The target was dihydrofolate reductase from Bacillota.

Target sequence: MNIIAAADKNWGIGKDNRLLDHIPEDMKFFRETTKGKAVIMGKNTFLSFPNQKPLPNRLNIVLTHDESFAAEGISVCKSISDAVELAKKTYSDEDIFFIGGEAVYRDAVPFCDTAYITKIDNKYEADRFLVNFDELQDWSVKCEEMIKCESGLYITFVTYVKNK

Starting minibinder sequence: SLDEAYDRARRAAEVLEEGSDISEEELEREFRRDWREAVRLLREEGADDILKELAAVAMYLILWRFDDAPDDTIDRFIKILYEN

Modelled complex:
């Protein structure tokens, strides 16, 4: 299964339940990569979506222990194992994505063999972090592509794979 | 004024969210009109930080509205956000 995330030079992913930056080129990559597939996220990540609506044309699974939590167009699970079981009813492992936040990413690493990480060539003030995949000895870079955004910001789309 | 700018940005967002009854060409014209006016007003107020935040929300709404559309459609609407 897959992790997809954007992280700064310090592996920061968020501040005050918000993304560190809004990068159009990364948002397009996210759309293209996850379109028509399954996405698994924490409750705060779902609530950060404009109008608190699920991502269209995707199976949206929200992880929470809040038994009263419900919204139109989502599935709610209490654990990653339950979310994975639900997603696998329709999707193969390569079409299942963990999309955040910090706790979901951390707990998802053992279930994943691929990580799509957008490395942002900047440093932000952050209070949420992704595991540093460069420090994981059983993961390696498969490929990478650096681009210059219209804003002038440099980002690198890095694909990490778990060593077999 | 900032109030007028926010009103125009909100109208542009509403076109993306609610404009299912009009053609893609009409949707593009209405979004461009309201967004350009919002940008003009924000720049007159020196509110570049607000412009950045509103552009981020508009970007999300474009991708959400056109998730099934060809990349060319998405690129046209993204171009409107940053043509100034």
């Amino acid at each position: 299964m897959n992790i997809i995330a954007a992280a700064d030079k310090n592996w920061g992913i968020g501040k005050d339940n918000r993304l560190l930056d809004h990068i159009p080129e990364d948002m397009k990559f996210f759309r293209e990569t996850t379109k028509g597939k399954a996405v698994i996220m924490g409750k705060n990540t779902f609530l950060s979506f404009p109008n608190q609506k699920p991502l269209p044309n995707r199976l949206n699974i929200v992880l929470t222990h809040d038994e009263s939590f419900a919204a139109e167009g989502i599935s709610v699970c209490k654990s990653i194992s339950d979310a994975v079981e639900l997603a696998k009813k329709t999707y193969s492992d390569e079409d299942i994505f963990f999309i955040g936040g910090e706790a979901v990413y951390r707990d998802a690493v053992p279930f994943c063999d691929t990580a799509y990480i957008t490395k942002i060539d900047n440093k932000y003030e952050a209070d949420r972090f992704l595991v540093n995949f460069d420090e994981l000895q059983d993961w390696s870079v498969k490929c990478e592509e650096m681009i210059k955004c219209e804003s002038g910001l440099y980002i690198t789309f890095v694909t990490y794979v778990k060593n077999k | 004024s900032l109030d007028e700018a926010y009103d125009r940005a909100r109208r542009a967002a509403e076109v993306l969210e609610e404009g299912s009854d009009i053609s893609e060409e009409e949707l593009e014209r209405e979004f461009r009109r309201d967004w350009r006016e919002a940008v003009r007003l924000l720049r007159e107020e020196g509110a570049d930080d607000i412009l950045k935040e509103l552009a981020a929300v508009a970007m999300y709404l474009i991708l959400w509205r056109f998730d099934d559309a060809p990349d060319d459609t998405i690129d046209r609407f993204i171009k409107i956000l940053y043509e100034n």

All structures were computed, and every verdict on binding is a prediction drawn from a modeled interface rather than a measurement.

The first design, Lys52Tyr, had a far lower predicted affinity than the starting binder, which served as the baseline. Lys52, in the binder's third helix, had formed a salt bridge with target Asp21. Neutral tyrosine could not reproduce that pairing, although the variant was not placed reliably enough to establish the cause.

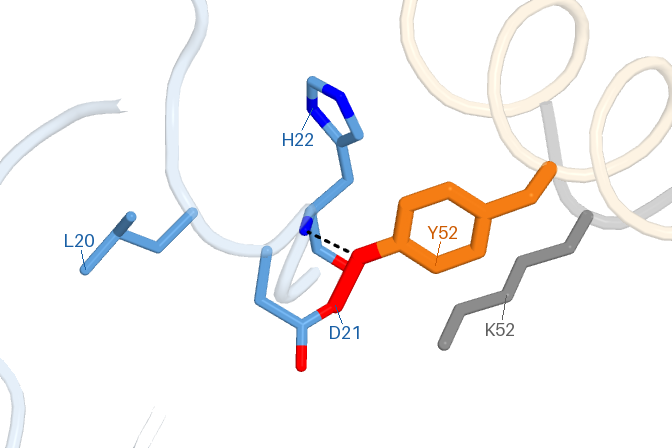
Lys52Tyr near target Leu20, Asp21 and His22, with the old side chain in gray, the new one in orange and target residues in blue. Only one of the repeated predictions is pictured each time, with dashes for its possible hydrogen bonds; the description keeps to bonds found in a majority of the models.

Leu63Lys/Asp67Leu was predicted to impair binding severely. Leu63, also in the third helix, had rested against target Met27. Asp67, in the following loop, had made salt bridges with target Arg31 and Arg58 and hydrogen bonds with Arg31, Lys35 and Asn57. The changes put a charge at a nonpolar contact and removed one from a basic patch, and either could explain the lack of a dependable pose.

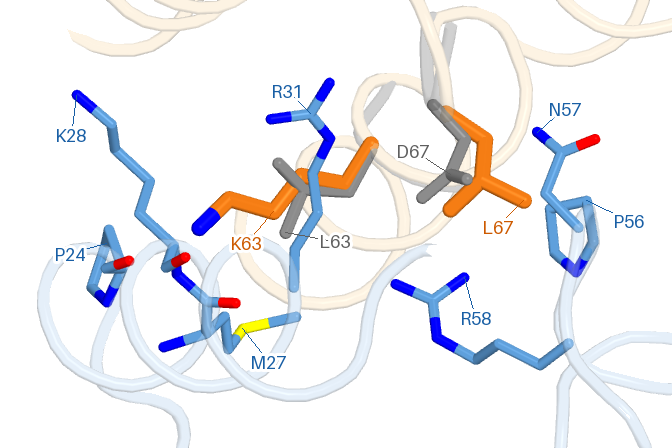
Leu63Lys/Asp67Leu, laid onto the earlier design's pose, near target Met27, Arg31 and Arg58.

Leu61Ser gave a poorer predicted binder. This third-helix leucine had only grazed target Pro50, and the variant's placement was uncertain, so the contacts offered little explanation.

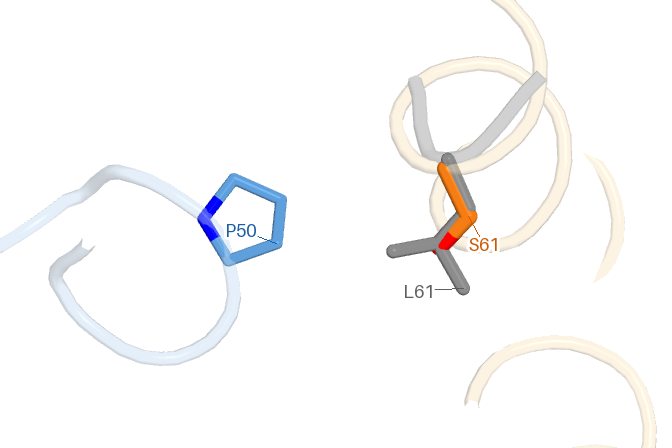
Leu61Ser beside target Pro50.

Ala47Ser/Trp64Arg was inferior by the score and yielded no trustworthy complex. Ala47 lay in a loop without steady target contact, whereas Trp64, in the third helix, had packed against target Lys53 and Pro56. Replacing that ring with a cation near a lysine seemed the likelier liability.

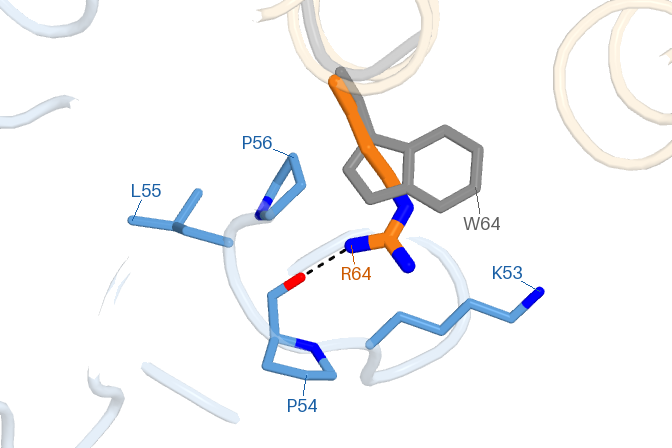
Trp64Arg near target Lys53, Pro54, Leu55 and Pro56.

With Met59Arg/Asp67Gly, predicted affinity was much lower. Met59, in the third helix, had lain against target Pro24 and Met27, a nonpolar surface ill suited to arginine, while glycine removed the carboxylate at position 67. The binding mode was unresolved, and the two effects could not be separated.

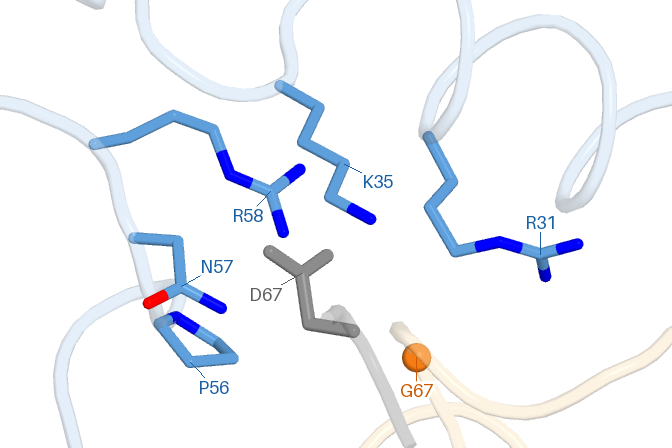
Asp67Gly near target Arg31, Lys35, Asn57 and Arg58.

Glu17Gln/Trp64Arg was expected to be a weaker binder. Glu17, in the first helix, had hydrogen-bonded to target Asn51, which glutamine could in principle still do. Suspicion again fell on the arginine, though no reliable pose was available to confirm it.

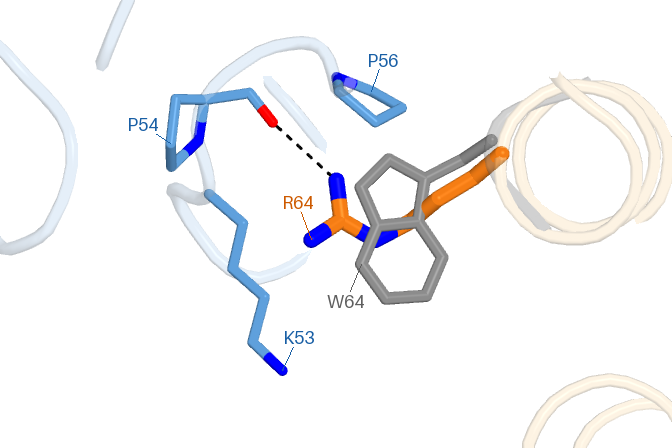
Trp64Arg near target Lys53, Pro54 and Pro56.

Asp71Tyr/Tyr82Leu, in the fourth helix, was a far poorer predicted binder and had no well-defined placement. Asp71 had paired with target Arg31 while lying near the like-charged Glu32, and Tyr82 had covered target Pro24. Any relief of repulsion was apparently outweighed by losing the salt bridge, the ring, or both.

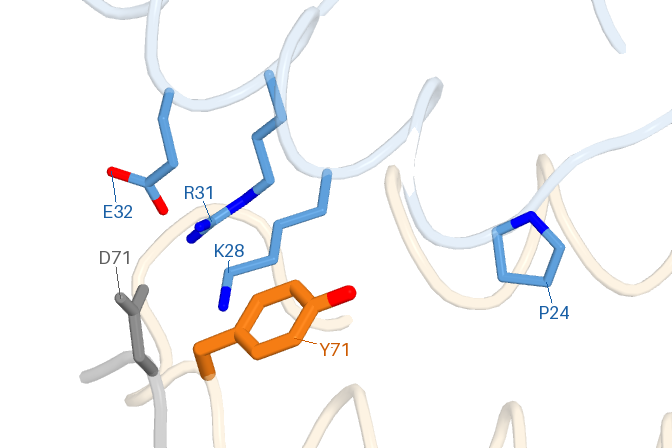
Asp71Tyr near target Lys28, Arg31 and Glu32.

Lys52Met/Tyr82Arg was likewise predicted to impair binding greatly. Methionine could not form the salt bridge to target Asp21, and arginine put a charge where an aromatic ring had met target Pro24. With the pose uncertain, neither change could be singled out.

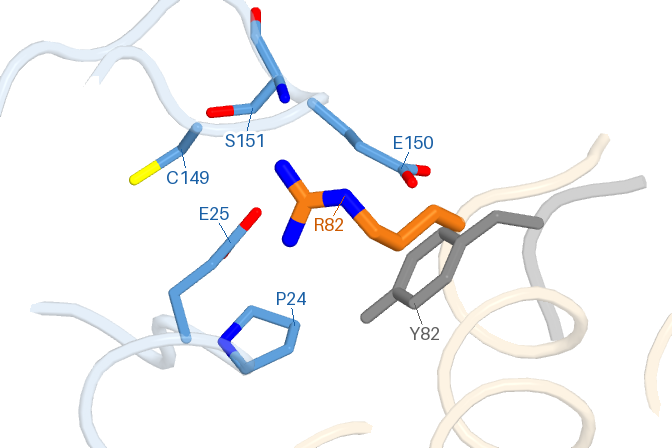
Tyr82Arg near target Pro24, Glu25 and Glu150.

Tyr60Lys/Asp75Pro proved far inferior by the score, again without a credible pose. Tyr60 had reached from the third helix to target Met27, Phe49, Pro50 and Leu55, a hydrophobic setting unfavorable to lysine. Proline removed the salt bridge from Asp75 to target Lys28 and may also have distorted the fourth helix.

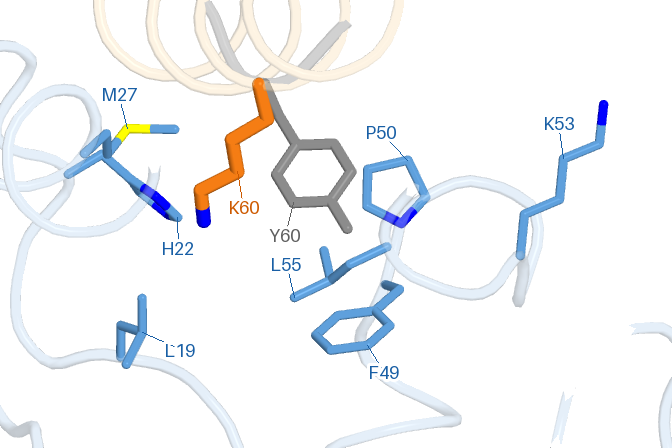
Tyr60Lys, laid onto the earlier design's pose, near target Met27, Phe49, Pro50 and Leu55.

For Asp67Glu/Asp71Leu, predicted affinity was far lower. Both aspartates had paired with target Arg31. Glutamate kept the charge but may have been too long for the loop's polar network, and leucine could form no salt bridge. The model was too uncertain to distinguish these explanations.

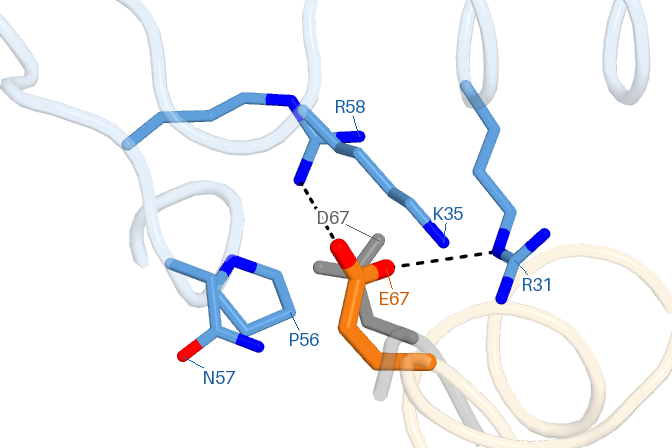
Asp67Glu near target Arg31, Lys35, Asn57 and Arg58.

Trp64Arg alone was expected to be a much weaker binder. Although its pose was unresolved, it showed that this change sufficed to account for the setbacks of the two earlier designs containing it. The target surface around Lys53 and Pro56 presumably favored a broad ring over a positive charge.

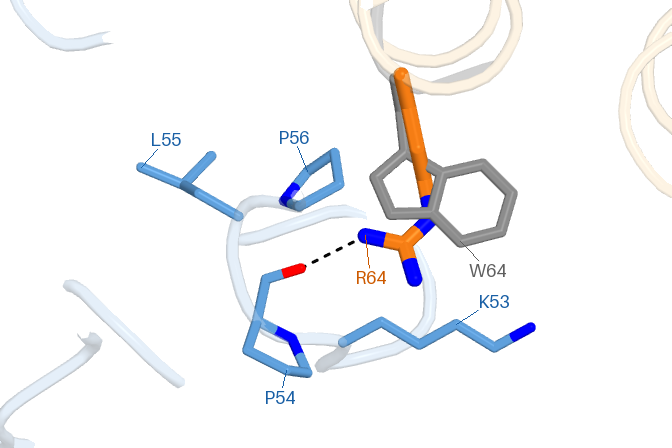
Trp64Arg beside the target segment from Lys53 to Pro56.

Leu63Phe/Trp64Phe was predicted to improve binding and became the baseline. Phe63 extended the leucine's contact with target Met27 to Pro24 and Lys28. Phe64 left target Lys53, kept Pro56 and gained Met27, Phe30 and Leu55, while binder Met59 added target His22 and Ile23. Broader nonpolar packing probably explained the gain, though neither change was tested alone. The salt bridge from binder Lys52 to target Asp21 disappeared, suggesting that it was dispensable here.

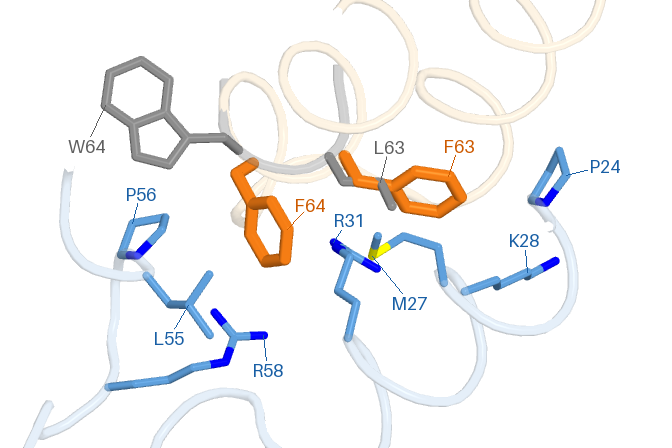
Leu63Phe/Trp64Phe near target Pro24, Met27, Lys28, Leu55 and Pro56.

Gly19Ala/Phe64Glu was a poorer predicted binder than this new baseline. Binder position 19, in a loop, made no steady target contact with either residue. Glu64 only brushed target Asn51 and Lys53, giving up the hydrophobic contacts of phenylalanine, and the hydrogen bond from binder Glu17 to Asn51 was lost. Removal of the ring was the more plausible cause.

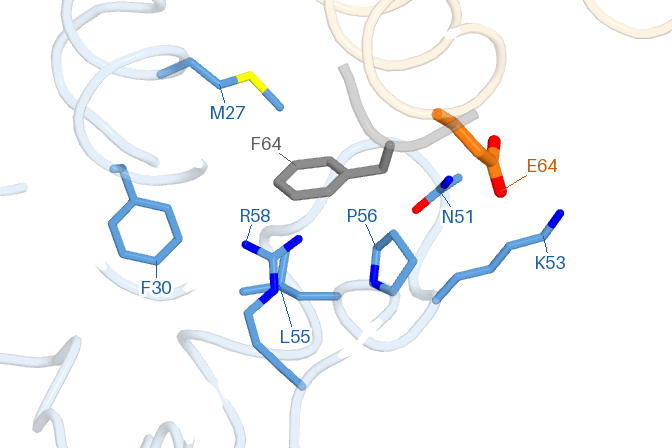
Phe64Glu near target Met27, Phe30, Asn51, Lys53, Leu55 and Pro56.

With Tyr60Trp, predicted affinity was higher, and the change was carried into the baseline. Tyrosine had at this stage touched target Phe49, Pro50 and Leu55; tryptophan retained all three and also reached Met27. The larger ring appeared to fill this hydrophobic site more completely.

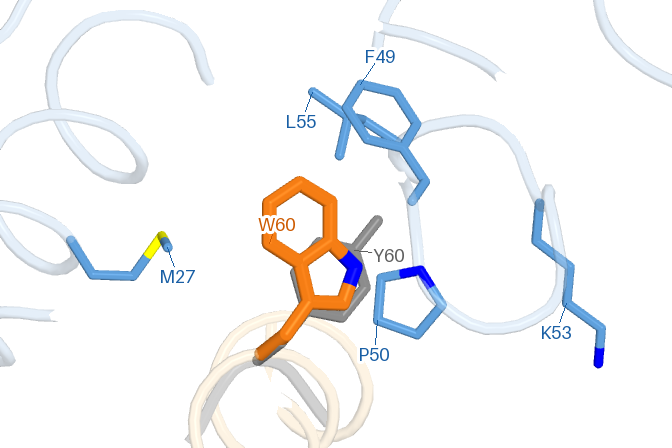
Tyr60Trp near target Met27, Phe49, Pro50 and Leu55.

Met59Leu left predicted affinity essentially unchanged and was not adopted. Leucine kept the contacts with target His22 and Pro24 but lost Ile23 and Met27, which suggested that a shorter nonpolar side chain was adequate.

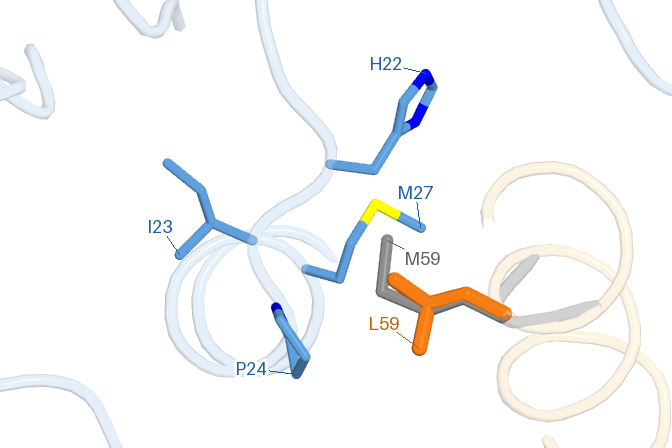
Met59Leu near target His22, Ile23, Pro24 and Met27.

Asp67Phe was predicted to impair binding sharply. Phenylalanine packed against target Arg31, Pro56 and Arg58 and preserved the backbone hydrogen bond to Arg31, but both salt bridges and the hydrogen bonds to Lys35 and Asn57 were gone. Packing seemed a poor substitute for a carboxylate in this basic patch.

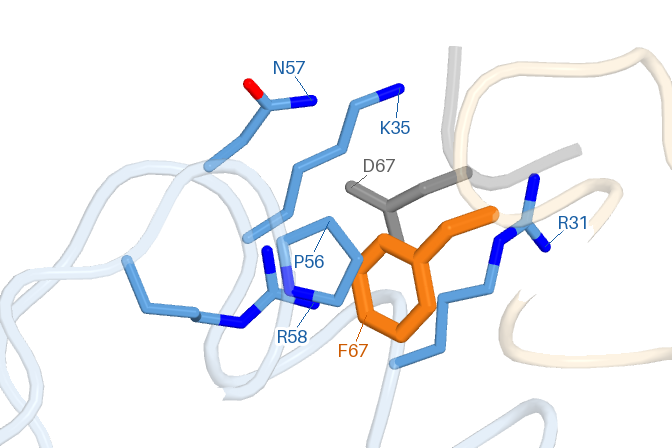
Asp67Phe near target Arg31, Lys35, Pro56, Asn57 and Arg58.

Phe63Leu/Phe64Ser was far inferior by the score. Leu63 kept target Met27 and touched Arg31 but lost Pro24 and Lys28. Ser64 retained only Pro56 of a patch that had included target Met27, Phe30, Leu55 and Arg58. Removing both rings probably left the center of the interface underfilled.

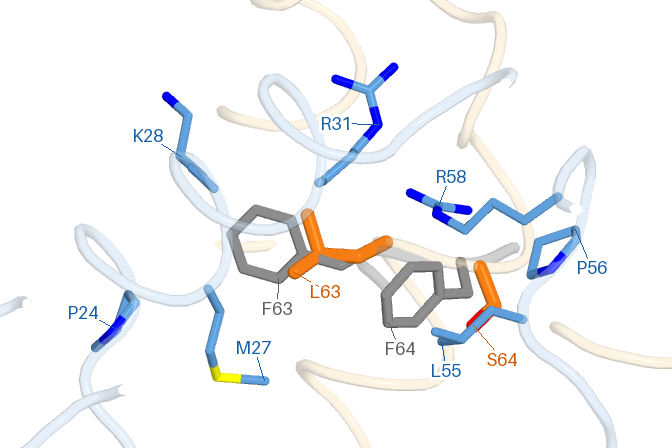
Phe63Leu/Phe64Ser near target Pro24, Met27, Lys28, Leu55 and Pro56.

Met59Leu/Phe64Trp was expected to be a stronger binder and replaced the baseline. Leu59 contacted target His22, Pro24 and Met27. The restored Trp64 gave up target Met27, Phe30 and Arg58 but covered Phe49, Pro50, Pro54, Leu55 and Pro56, and hydrogen-bonded to the backbone of Lys53 and Pro54, which a phenyl ring cannot do. Binder Trp60 lost target Leu55 but gained Leu19 and His22, including a hydrogen bond to the histidine. Since Met59Leu alone had been neutral, the tryptophan was the likelier source of the gain, although the two may have cooperated.

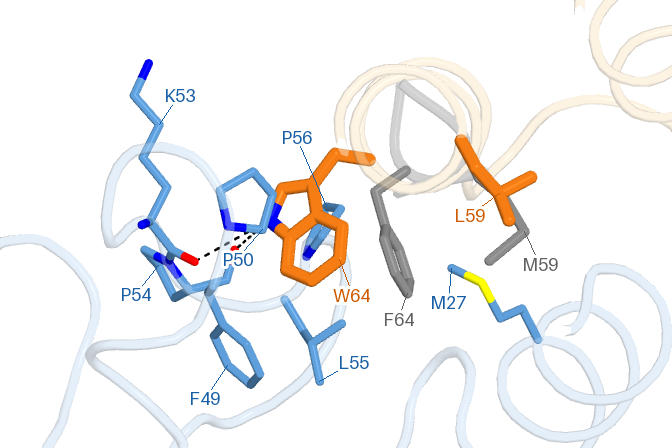
Met59Leu/Phe64Trp near target Met27, Phe49, Pro50, Lys53, Pro54 and Pro56.

This last design was the best overall, with a confidently modeled interface and a far higher predicted affinity than the starting binder. Its net changes were Met59Leu/Tyr60Trp/Leu63Phe.

Final sequence: SLDEAYDRARRAAEVLEEGSDISEEELEREFRRDWREAVRLLREEGADDILKELAAVALWLIFWRFDDAPDDTIDRFIKILYEN

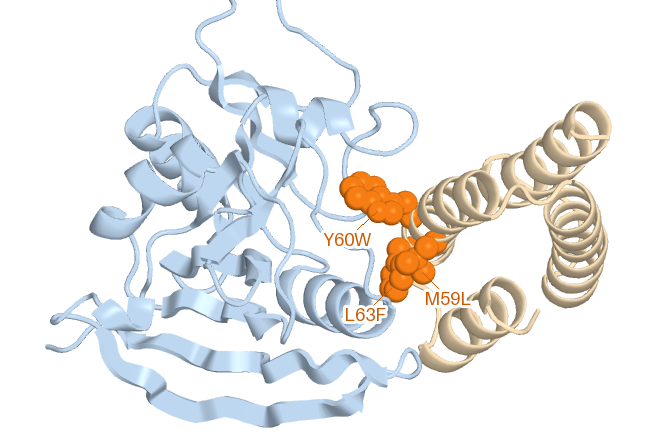
The final complex, with the target in pale blue, the binder in pale orange and side chains that differ from the start as orange spheres.

The predictions favored a binder whose third helix presented a largely aromatic face to the target. Tryptophan suited position 60, between target His22, Met27 and Phe49, and position 64, against Phe49, Pro50 and the Pro54 to Pro56 segment. Phenylalanine at 63 covered target Met27 and Lys28 in the best designs, while either methionine or leucine served at 59. Leu61 beside target Pro50 and Tyr82 against target Pro24 also appeared worth keeping.

Around this core, the predictions favored acidic residues facing the target's basic side chains: above all Asp67, near Arg31, Asn57 and Arg58, with less direct support for Asp71 at Arg31 and Asp75 at Lys28. They disfavored charged or small polar residues at the core positions, and every design that replaced Asp67. Replacing Lys52 was also unfavorable in the starting binder, even though its salt bridge was absent from the final interface.